Designing an antibody Fv against a Vibrio Tsi6 domain-containing protein

The target, a Tsi6 domain-containing protein from Vibrio: MLKNLLVDQIKYTIKLLDDKYKRSGEVIILEYTNMYKEVLASIENDDSNDSVKMKALRLLNLTRGYMESSSDYQQKFLDEMYKTEKLIRSF

The starting Fv, numbered sequentially along each chain: VH: QVQLVQSGAEVKKPGASVKVSCKASGYTFTSFYIHWVRQAPGQRLEWMGWIRASDGTTKYSQKFQGRVTITRDTSASTAYMELSSLRSEDTAVYYCAGELDDAFTPRPIPYWGQGTLVTVSS VL: DIQMTQSPSTLSASVGDRVTITCRASQSINDVLAWYQQKPGKAPKLLIYDADKLVSGVPSRFSGSGSGTEFTLTISSLQPDDFATYYCQQFWFPPRTFGQGTKVEIK

A model of the two together, with the target as the first chain:
Amino acid sequence: MLKNLLVDQIKYTIKLLDDKYKRSGEVIILEYTNMYKEVLASIENDDSNDSVKMKALRLLNLTRGYMESSSDYQQKFLDEMYKTEKLIRSF
Amino acid sequence: QVQLVQSGAEVKKPGASVKVSCKASGYTFTSFYIHWVRQAPGQRLEWMGWIRASDGTTKYSQKFQGRVTITRDTSASTAYMELSSLRSEDTAVYYCAGELDDAFTPRPIPYWGQGTLVTVSS
Amino acid sequence: DIQMTQSPSTLSASVGDRVTITCRASQSINDVLAWYQQKPGKAPKLLIYDADKLVSGVPSRFSGSGSGTEFTLTISSLQPDDFATYYCQQFWFPPRTFGQGTKVEIK
Repeated sequence: MLKNLLVDQIKYTIKLLDDKYKRSGEVIILEYTNMYKEVLASIENDDSNDSVKMKALRLLNLTRGYMESSSDYQQKFLDEMYKTEKLIRSF
Repeated sequence: QVQLVQSGAEVKKPGASVKVSCKASGYTFTSFYIHWVRQAPGQRLEWMGWIRASDGTTKYSQKFQGRVTITRDTSASTAYMELSSLRSEDTAVYYCAGELDDAFTPRPIPYWGQGTLVTVSS
Repeated sequence: DIQMTQSPSTLSASVGDRVTITCRASQSINDVLAWYQQKPGKAPKLLIYDADKLVSGVPSRFSGSGSGTEFTLTISSLQPDDFATYYCQQFWFPPRTFGQGTKVEIK
């Protein structure tokens, strides 16, 4: 089920973002984590597919945004953010 | 229809500077990242840098850092690339190339200017 | 910087041949790879993005595949208009980098 794949991917990405924030303290990572958590909460609260989609669309450009503003971009959390964004584009 | 039109060919002496213009039309200029890419004769394409037209933020290839300056004039819908301290190995065709910053994902570069030949010779 | 290596550097082929060009990235770029066609004196033309997505208006004989570090451009039946140099480009990690090109020539 496509929602289950997205939930699993978002949960894994949040874990990596949390780990990154613990190491770096970067405010932008905390912001990304919160945006991911909002989408997860929307799914877990059984919000409409349209409402979930609208929140999820906010995640689409975050990988590029980080890479453009940072020199620290050879990292697993960025790979997982991209996978999340790709899943969202297919819905 | 998106178009990128560049200024004409230039002949320069070593040590000089060149400034190439790139006028965009067919879409809102501030929605572009404008890239600059060069190609020396018989060589691969080489990315030099980009400018985000909306706010003027730039990023440069490390190879060109300190010699290249990319700017834009939003009222003229035009980006500029200036390369200083020219050497003979800077002889190349210089392209501007555009991607639209209207998506939430990394984007390829679909729009290319016609190229500007810059020849550096004594 | 991520190095992009194409093979072969030059390829001789006849009209109607199936042509395959490969591109290898020095590290994983997911599927964030583009293919360009360039003819002498002309700007590059985008054919394929995200490894396998064909740009609108590009003939369906062009296709792409791959992910991670290995990618392929295929022309299923070469046409006279297809004799050109082909470049791959990664756009995952800054700086964006191009392969050295594959020249497809008339046999």

Every structure and binding outcome here is a computational prediction, and none has been measured.

Problem: Heavy-chain A103 grazes target N61, while light-chain N30 hydrogen-bonds to target D79 and rests on Y82. What's the binding outcome of heavy-chain A103P with light-chain N30M?

Solution: A predicted improvement, so this design becomes the parent sequence. P103 makes a backbone-to-backbone hydrogen bond with target N61, and M30 lies across target D79, Y82 and K83. Proline may steady the loop while methionine covers more of the helix, but either could account for the gain.

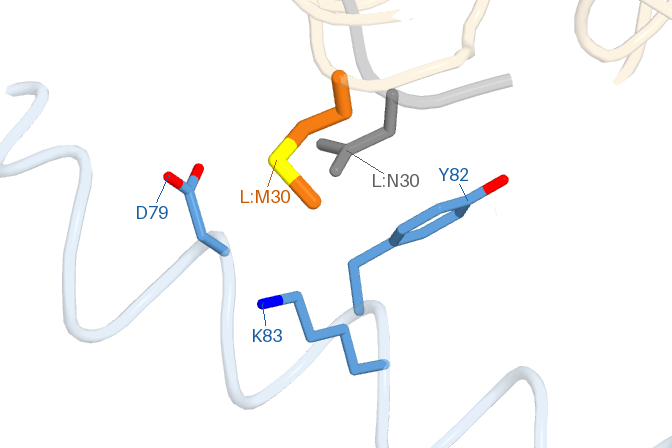
Light-chain N30M, with the old side chain gray, the new one orange, and target D79, Y82 and K83 blue. In every panel, a dashed line is a polar contact in that particular model; the text goes by what most predictions agree on, which may be fewer bonds.

Problem: Heavy-chain P108 has no lasting target contact, and light-chain F93 leans on target M67 and Y73. Does heavy-chain P108Y with light-chain F93K improve binding, or is it a liability?

Solution: It improves predicted binding, and both substitutions stay. Y108 finds no steady partner, K93 touches the same residues as before, and target E68 loses its bonds to heavy-chain Y33 and R52. Despite some added light-chain packing, the contacts don't readily explain the gain.

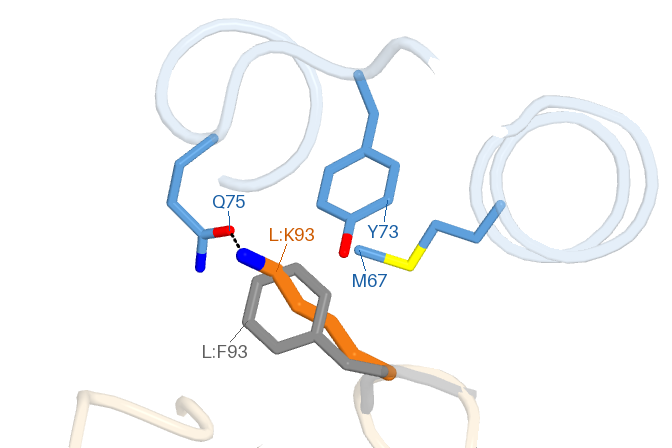
Light-chain F93K beside target M67, Y73 and Q75.

Problem: Light-chain V32 touches target Y82, and light-chain W92 spans target T63, M67, L78, D79 and Y82. Give me a call on V32P/W92Y: keep, cut, or indifferent?

Solution: Cut; modelled binding worsens. P32 still meets target Y82, and Y92 hydrogen-bonds to target D79 but no longer reaches T63 or L78. The smaller ring may fill this patch less well, or proline may disturb its loop.

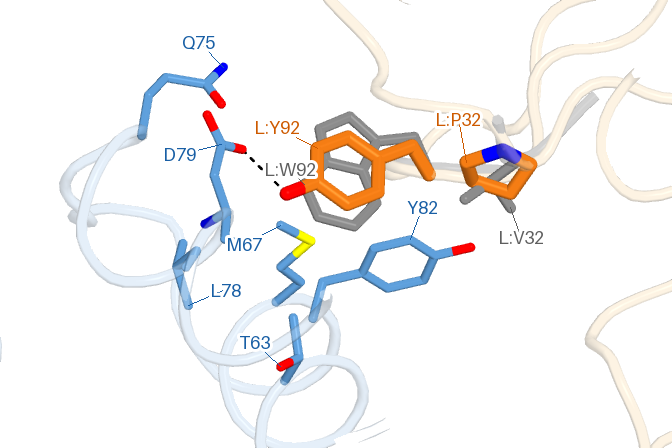
Light-chain V32P/W92Y with target T63, M67, L78, D79 and Y82.

Problem: Heavy-chain R107 lies against target R64. Light-chain D31 hydrogen-bonds to target Y82 and forms a salt bridge with K86. With heavy-chain R107T and light-chain D31L, does the binder become less sticky?

Solution: Yes, far less sticky in the prediction, so the parent sequence stands. T107 only brushes target R64, and L31 merely rests on target K86. Leucine can supply neither of aspartate's polar bonds, which is probably part of the cost.

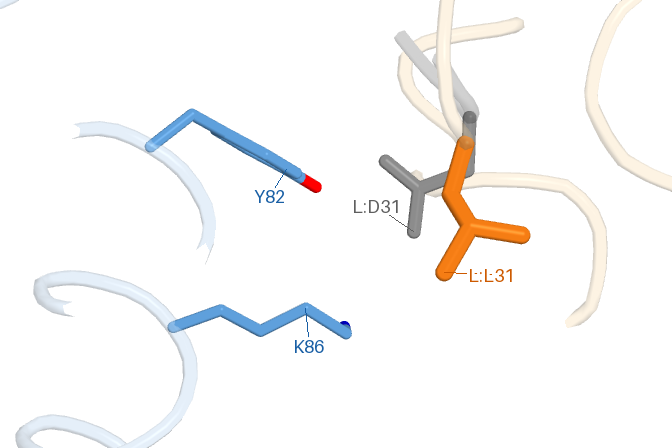
Light-chain D31L beside target Y82 and K86.

Problem: Heavy-chain W50 sits against target E68, and light-chain S28 skims target Q75. What's the binding outcome of heavy-chain W50K with light-chain S28Q?

Solution: A large predicted reduction, and both are dropped. The complex cannot be modelled reliably, so there are no new contacts to read. Lysine near a glutamate sounds attractive, but the broad tryptophan ring may give support that a charge cannot.

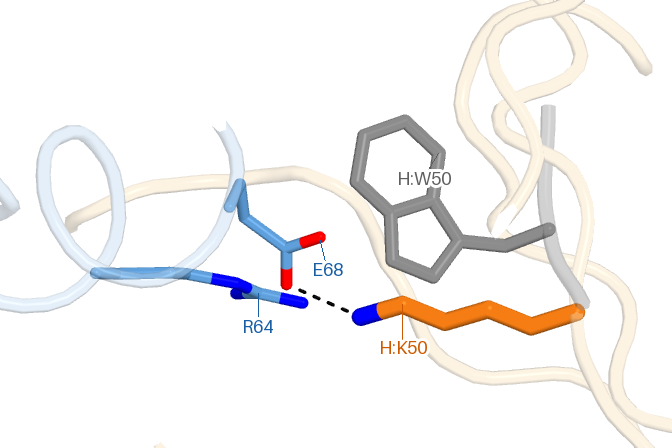
Heavy-chain W50K with target R64 and E68.

Problem: Heavy-chain R107 contacts target R64. Light-chain R96 also lies near that arginine while forming a salt bridge with target E68. Does heavy-chain R107K with light-chain R96Y improve binding, or is it a liability?

Solution: It improves computed binding, and both join the parent sequence. K107 stays against target R64, while Y96 has no steady contact. Heavy-chain Y33 now hydrogen-bonds to target R64 and E68, and heavy-chain R52 regains its salt bridge. Removing a positive charge near target R64 plausibly eases repulsion.

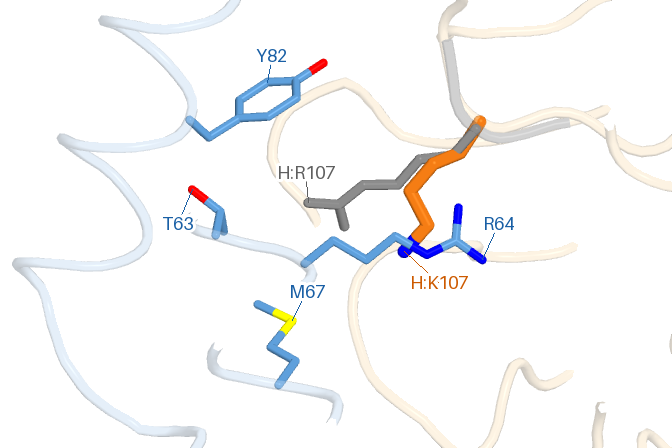
Heavy-chain R107K with target T63, R64, M67 and Y82.

Problem: Heavy-chain F104 nestles against target L57 and L60, while heavy-chain T105 has no consistent partner. Your call on F104L/T105L: keep, cut, or indifferent?

Solution: Indifferent; predicted binding is about flat, and the parent sequence is unchanged. L104 only grazes target L57, L60 and R89, and L105 brushes that same arginine. The aromatic packing appears dispensable in this setting.

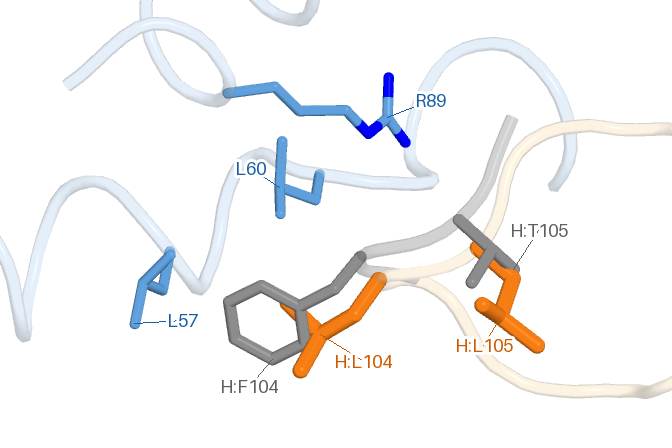
Heavy-chain F104L/T105L near target L57, L60 and R89.

Problem: Heavy-chain F29 makes no steady contact. Light-chain K93 touches target M67 and Y73, hydrogen-bonding to the latter's backbone. If heavy-chain F29I/F104L/T105L comes with light-chain K93Y, does the binder become less sticky?

Solution: No, it is predicted to become stickier, and all four carry forward. Y93 covers target M67, Y73 and Q74 and hydrogen-bonds to Q74, while the backbone of heavy-chain L104 bonds to target R89. Since the leucine pair alone is neutral and I29 has no steady contact, tyrosine is the likeliest contributor.

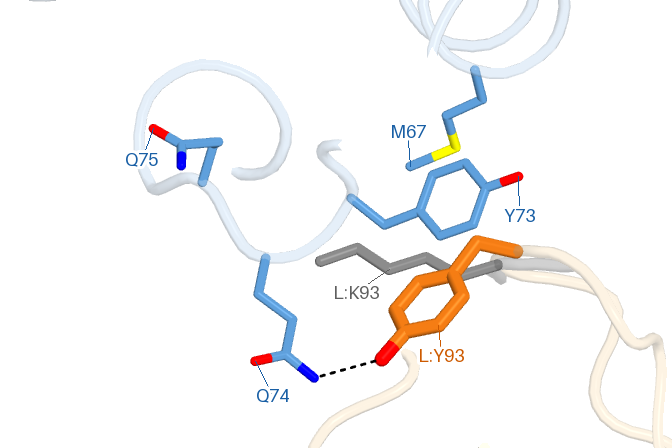
Light-chain K93Y beside target M67, Y73 and Q74.

Problem: Light-chain V32 meets target Y82, and light-chain Y93 holds target M67, Y73 and Q74. What's the binding outcome of V32I/Y93I?

Solution: A steep predicted reduction, so neither stays. I93 retains only target Y73. I32 still touches target Y82, but light-chain D31 loses its hold on that ring. Lost coverage at 93 and crowding at 32 could both contribute.

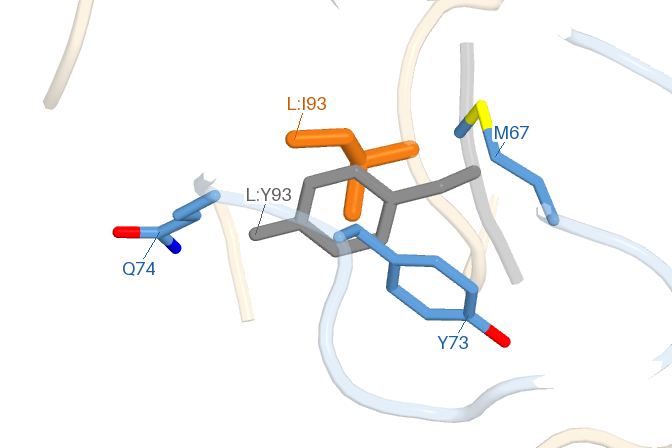
Light-chain Y93I beside target M67, Y73 and Q74.

Problem: Heavy-chain Y33 touches target R64 and hydrogen-bonds to E68, while light-chain W92 covers its patch between target T63 and Y82. Does heavy-chain Y33D with light-chain W92L improve binding, or is it a liability?

Solution: It's a severe predicted liability and is discarded. No trustworthy arrangement of the complex emerges, so we can only suppose that aspartate repels target E68 or that leucine leaves the tryptophan's patch underfilled.

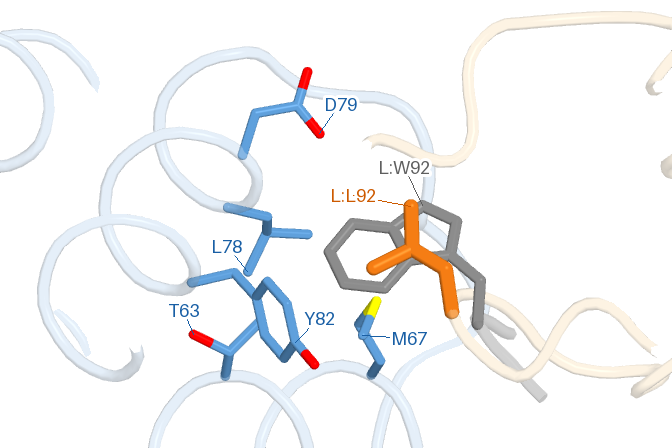
Light-chain W92L with target T63, M67, L78, D79 and Y82.

Problem: Heavy-chain Y33 still engages target R64 and E68, and light-chain D50 forms a salt bridge with target K86. Give me a call on heavy-chain Y33M with light-chain D50E: keep, cut, or indifferent?

Solution: Keep; modelled binding improves, giving a new parent sequence. M33 rests on target E68, and E50 preserves the bridge. Backbone hydrogen bonds appear between target N61 and heavy-chain P103 and L105. Packing seems sufficient at 33, and the longer acid may reach the lysine more comfortably.

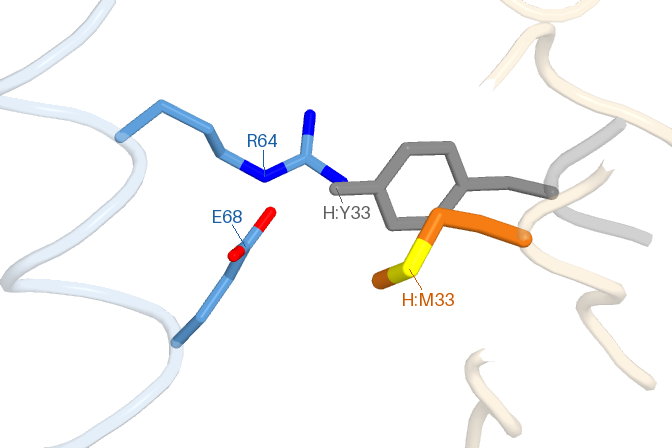
Heavy-chain Y33M beside target R64 and E68.

Problem: Heavy-chain L105 bonds through its backbone to target N61, and light-chain Y93 lies on target M67, Y73 and Q74. With heavy-chain L105E and light-chain Y93F, does the binder become less sticky?

Solution: Yes, less sticky by prediction, and both are set aside. E105 gives up the bond and scarcely reaches target R89, F93 loses target Q74, and heavy-chain R52 loses its salt bridge. The tyrosine hydroxyl may help seat this edge, though the new acid could also be responsible.

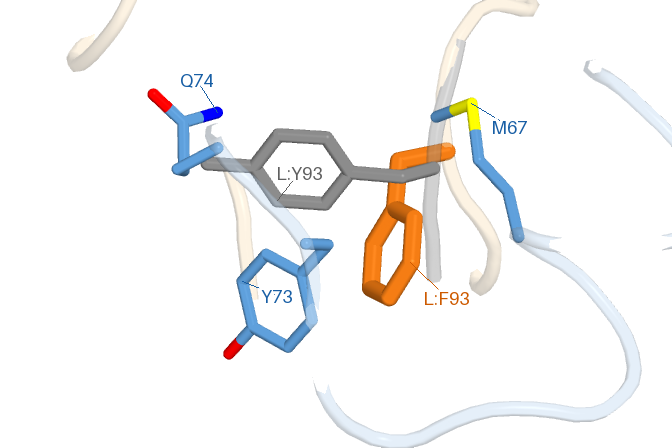
Light-chain Y93F with target M67, Y73 and Q74.

Problem: Light-chain V32 abuts target Y82, and light-chain K53 sits near the like charge of target K86. What's the binding outcome of V32F/K53R?

Solution: A large computed reduction, so the parent sequence holds. F32 still touches target Y82 and R53 has no steady partner, but light-chain E50 loses its bridge to target K86. Extra bulk at 32 may push neighbouring contacts apart.

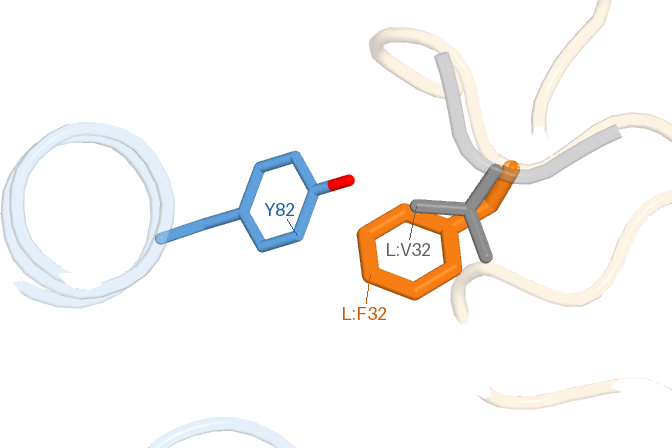
Light-chain V32F against target Y82.

Problem: Light-chain M30 stretches over target D79, Y82 and K83, and light-chain E50 pairs with target K86. Does restoring the starting residues with M30N/E50D improve binding, or is it a liability?

Solution: It's a predicted liability, so M30 and E50 remain. N30 recovers its hydrogen bond to target D79 but misses K83, and D50 makes no salt bridge here. Longer side chains seem to suit this helix.

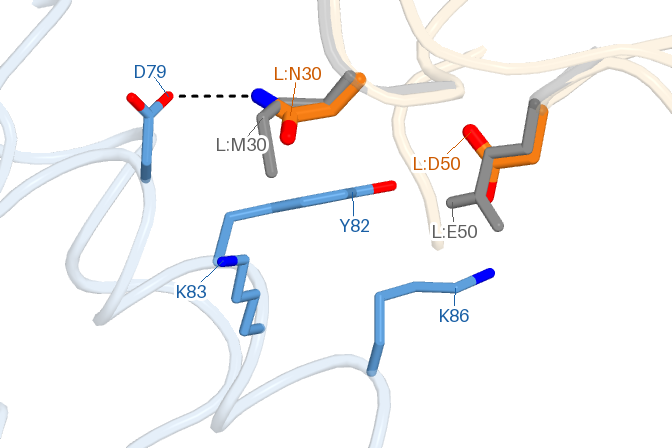
Light-chain M30N/E50D with target D79, Y82, K83 and K86.

Problem: Light-chain Y93 covers target M67, Y73 and Q74, while light-chain Y96 just brushes target R64. Your call on Y93H/Y96D: keep, cut, or indifferent?

Solution: Cut; expected binding worsens sharply. H93 bonds to the target backbone at M67 and S70, but heavy-chain K59 loses those same bonds, suggesting competition. D96 finds no steady partner, and the salt bridge from heavy-chain R52 disappears.

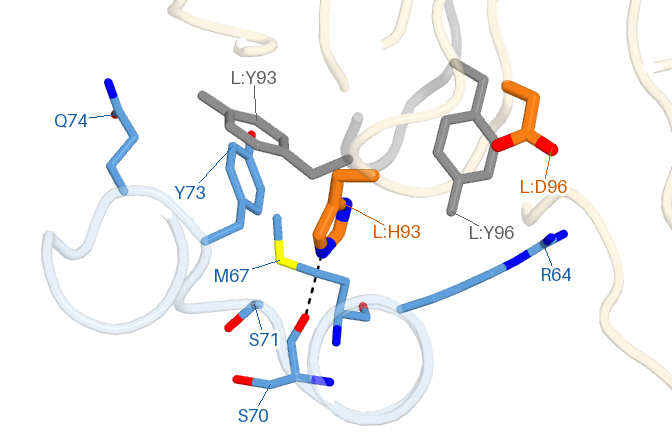
Light-chain Y93H/Y96D with target R64, M67, S70, Y73 and Q74.

Problem: Heavy-chain K59 hydrogen-bonds to target Y73 and the backbone of M67, E68 and S70. Light-chain P94 rests on target Y73. With heavy-chain K59N and light-chain P94R, does the binder become less sticky?

Solution: Yes, it is modelled as less sticky, and neither is retained. N59 bonds only to target E68, while R94 takes up the lysine's backbone partners without proline's packing. Supplying those bonds from another loop appears to be a poor trade.

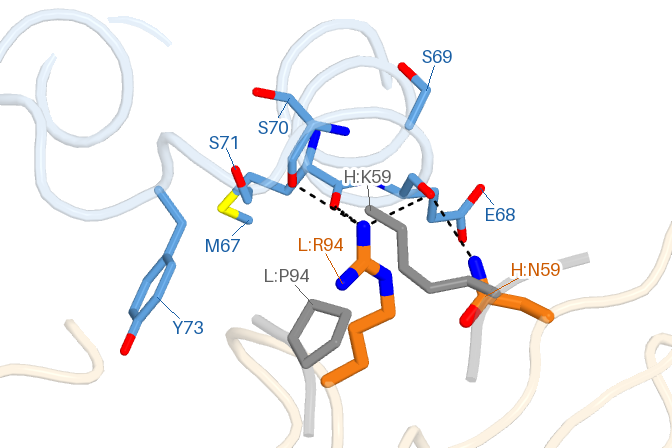
Heavy-chain K59N and light-chain P94R with target M67, E68, S70 and Y73.

Problem: Heavy-chain L104 bonds through its backbone to target R89, and heavy-chain P106 leans on the same residue. What's the binding outcome of L104F/P106M?

Solution: A large predicted reduction, leaving the parent sequence in place. F104 regains target L57 and L60, and M106 still meets target R89, but the loop's backbone bonds to target N61 vanish. Since phenylalanine is tolerated in earlier designs, losing proline's rigidity is the likelier cause.

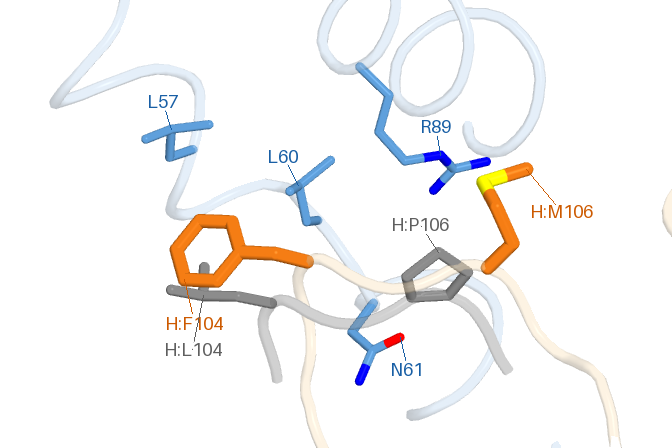
Heavy-chain L104F/P106M with target L57, L60, N61 and R89.

Problem: Heavy-chain K59 holds the target backbone at M67, E68 and S70, and light-chain Y93 touches target M67, Y73 and Q74. Does heavy-chain K59D with light-chain Y93F improve binding, or is it a liability?

Solution: It's a major predicted liability and is rejected. D59 hardly reaches target E68, and F93 trades target Q74 for S71. Aspartate cannot donate lysine's hydrogen bonds and may repel the target glutamate, which probably explains much of the loss.

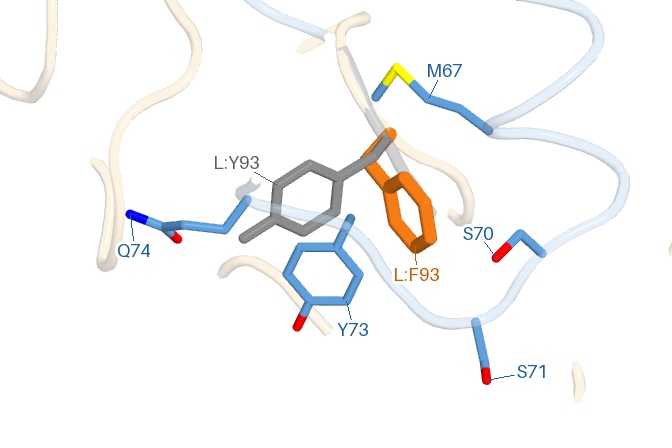
Light-chain Y93F with target M67, S71, Y73 and Q74.

The best design overall carries heavy-chain F29I/Y33M/A103P/F104L/T105L/R107K/P108Y and light-chain N30M/D50E/F93Y/R96Y. Its interface is modelled with confidence, and it is predicted to bind far better than the start.

Its sequence: VH: QVQLVQSGAEVKKPGASVKVSCKASGYTITSFMIHWVRQAPGQRLEWMGWIRASDGTTKYSQKFQGRVTITRDTSASTAYMELSSLRSEDTAVYYCAGELDDPLLPKYIPYWGQGTLVTVSS VL: DIQMTQSPSTLSASVGDRVTITCRASQSIMDVLAWYQQKPGKAPKLLIYEADKLVSGVPSRFSGSGSGTEFTLTISSLQPDDFATYYCQQFWYPPYTFGQGTKVEIK

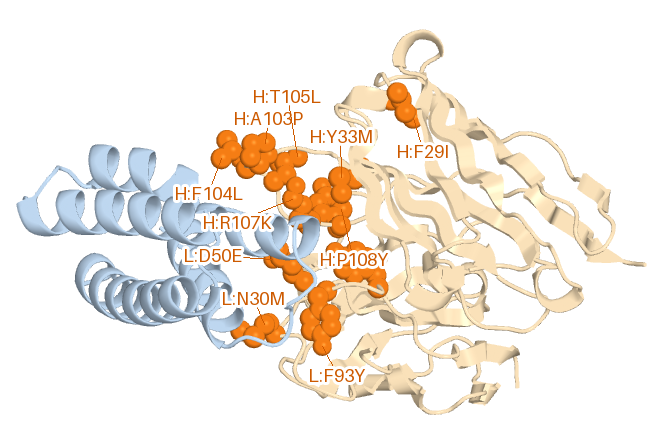
The final complex, with the target pale blue, the binder pale orange and side chains that differ from the start as orange spheres.

So what does this target want? Substitutions come in groups here, so each preference is an inference. Along the target helix bearing D79, Y82 and K86, the predictions favor a broad tryptophan at light-chain 92, a long nonpolar side chain at 30, a compact valine at 32, and acids at 31 and 50. Around target M67, Y73 and Q74, they favor tyrosine at light-chain 93 with proline beside it.

Around target E68, they favor heavy-chain M33 and W50 for packing, R52 for a salt bridge and K59 for hydrogen bonds to the backbone. Target R64 pairs with heavy-chain E99, which no design alters, and seems to prefer less positive charge nearby. Target N61 and R89 are held largely by the backbone of heavy-chain 103 to 105, apparently helped by prolines at 103 and 106.

The predictions argue against acids at heavy-chain 33 or 59, shrinking either interface tryptophan, enlarging light-chain V32, removing the charge of light-chain D31, and giving up heavy-chain P106.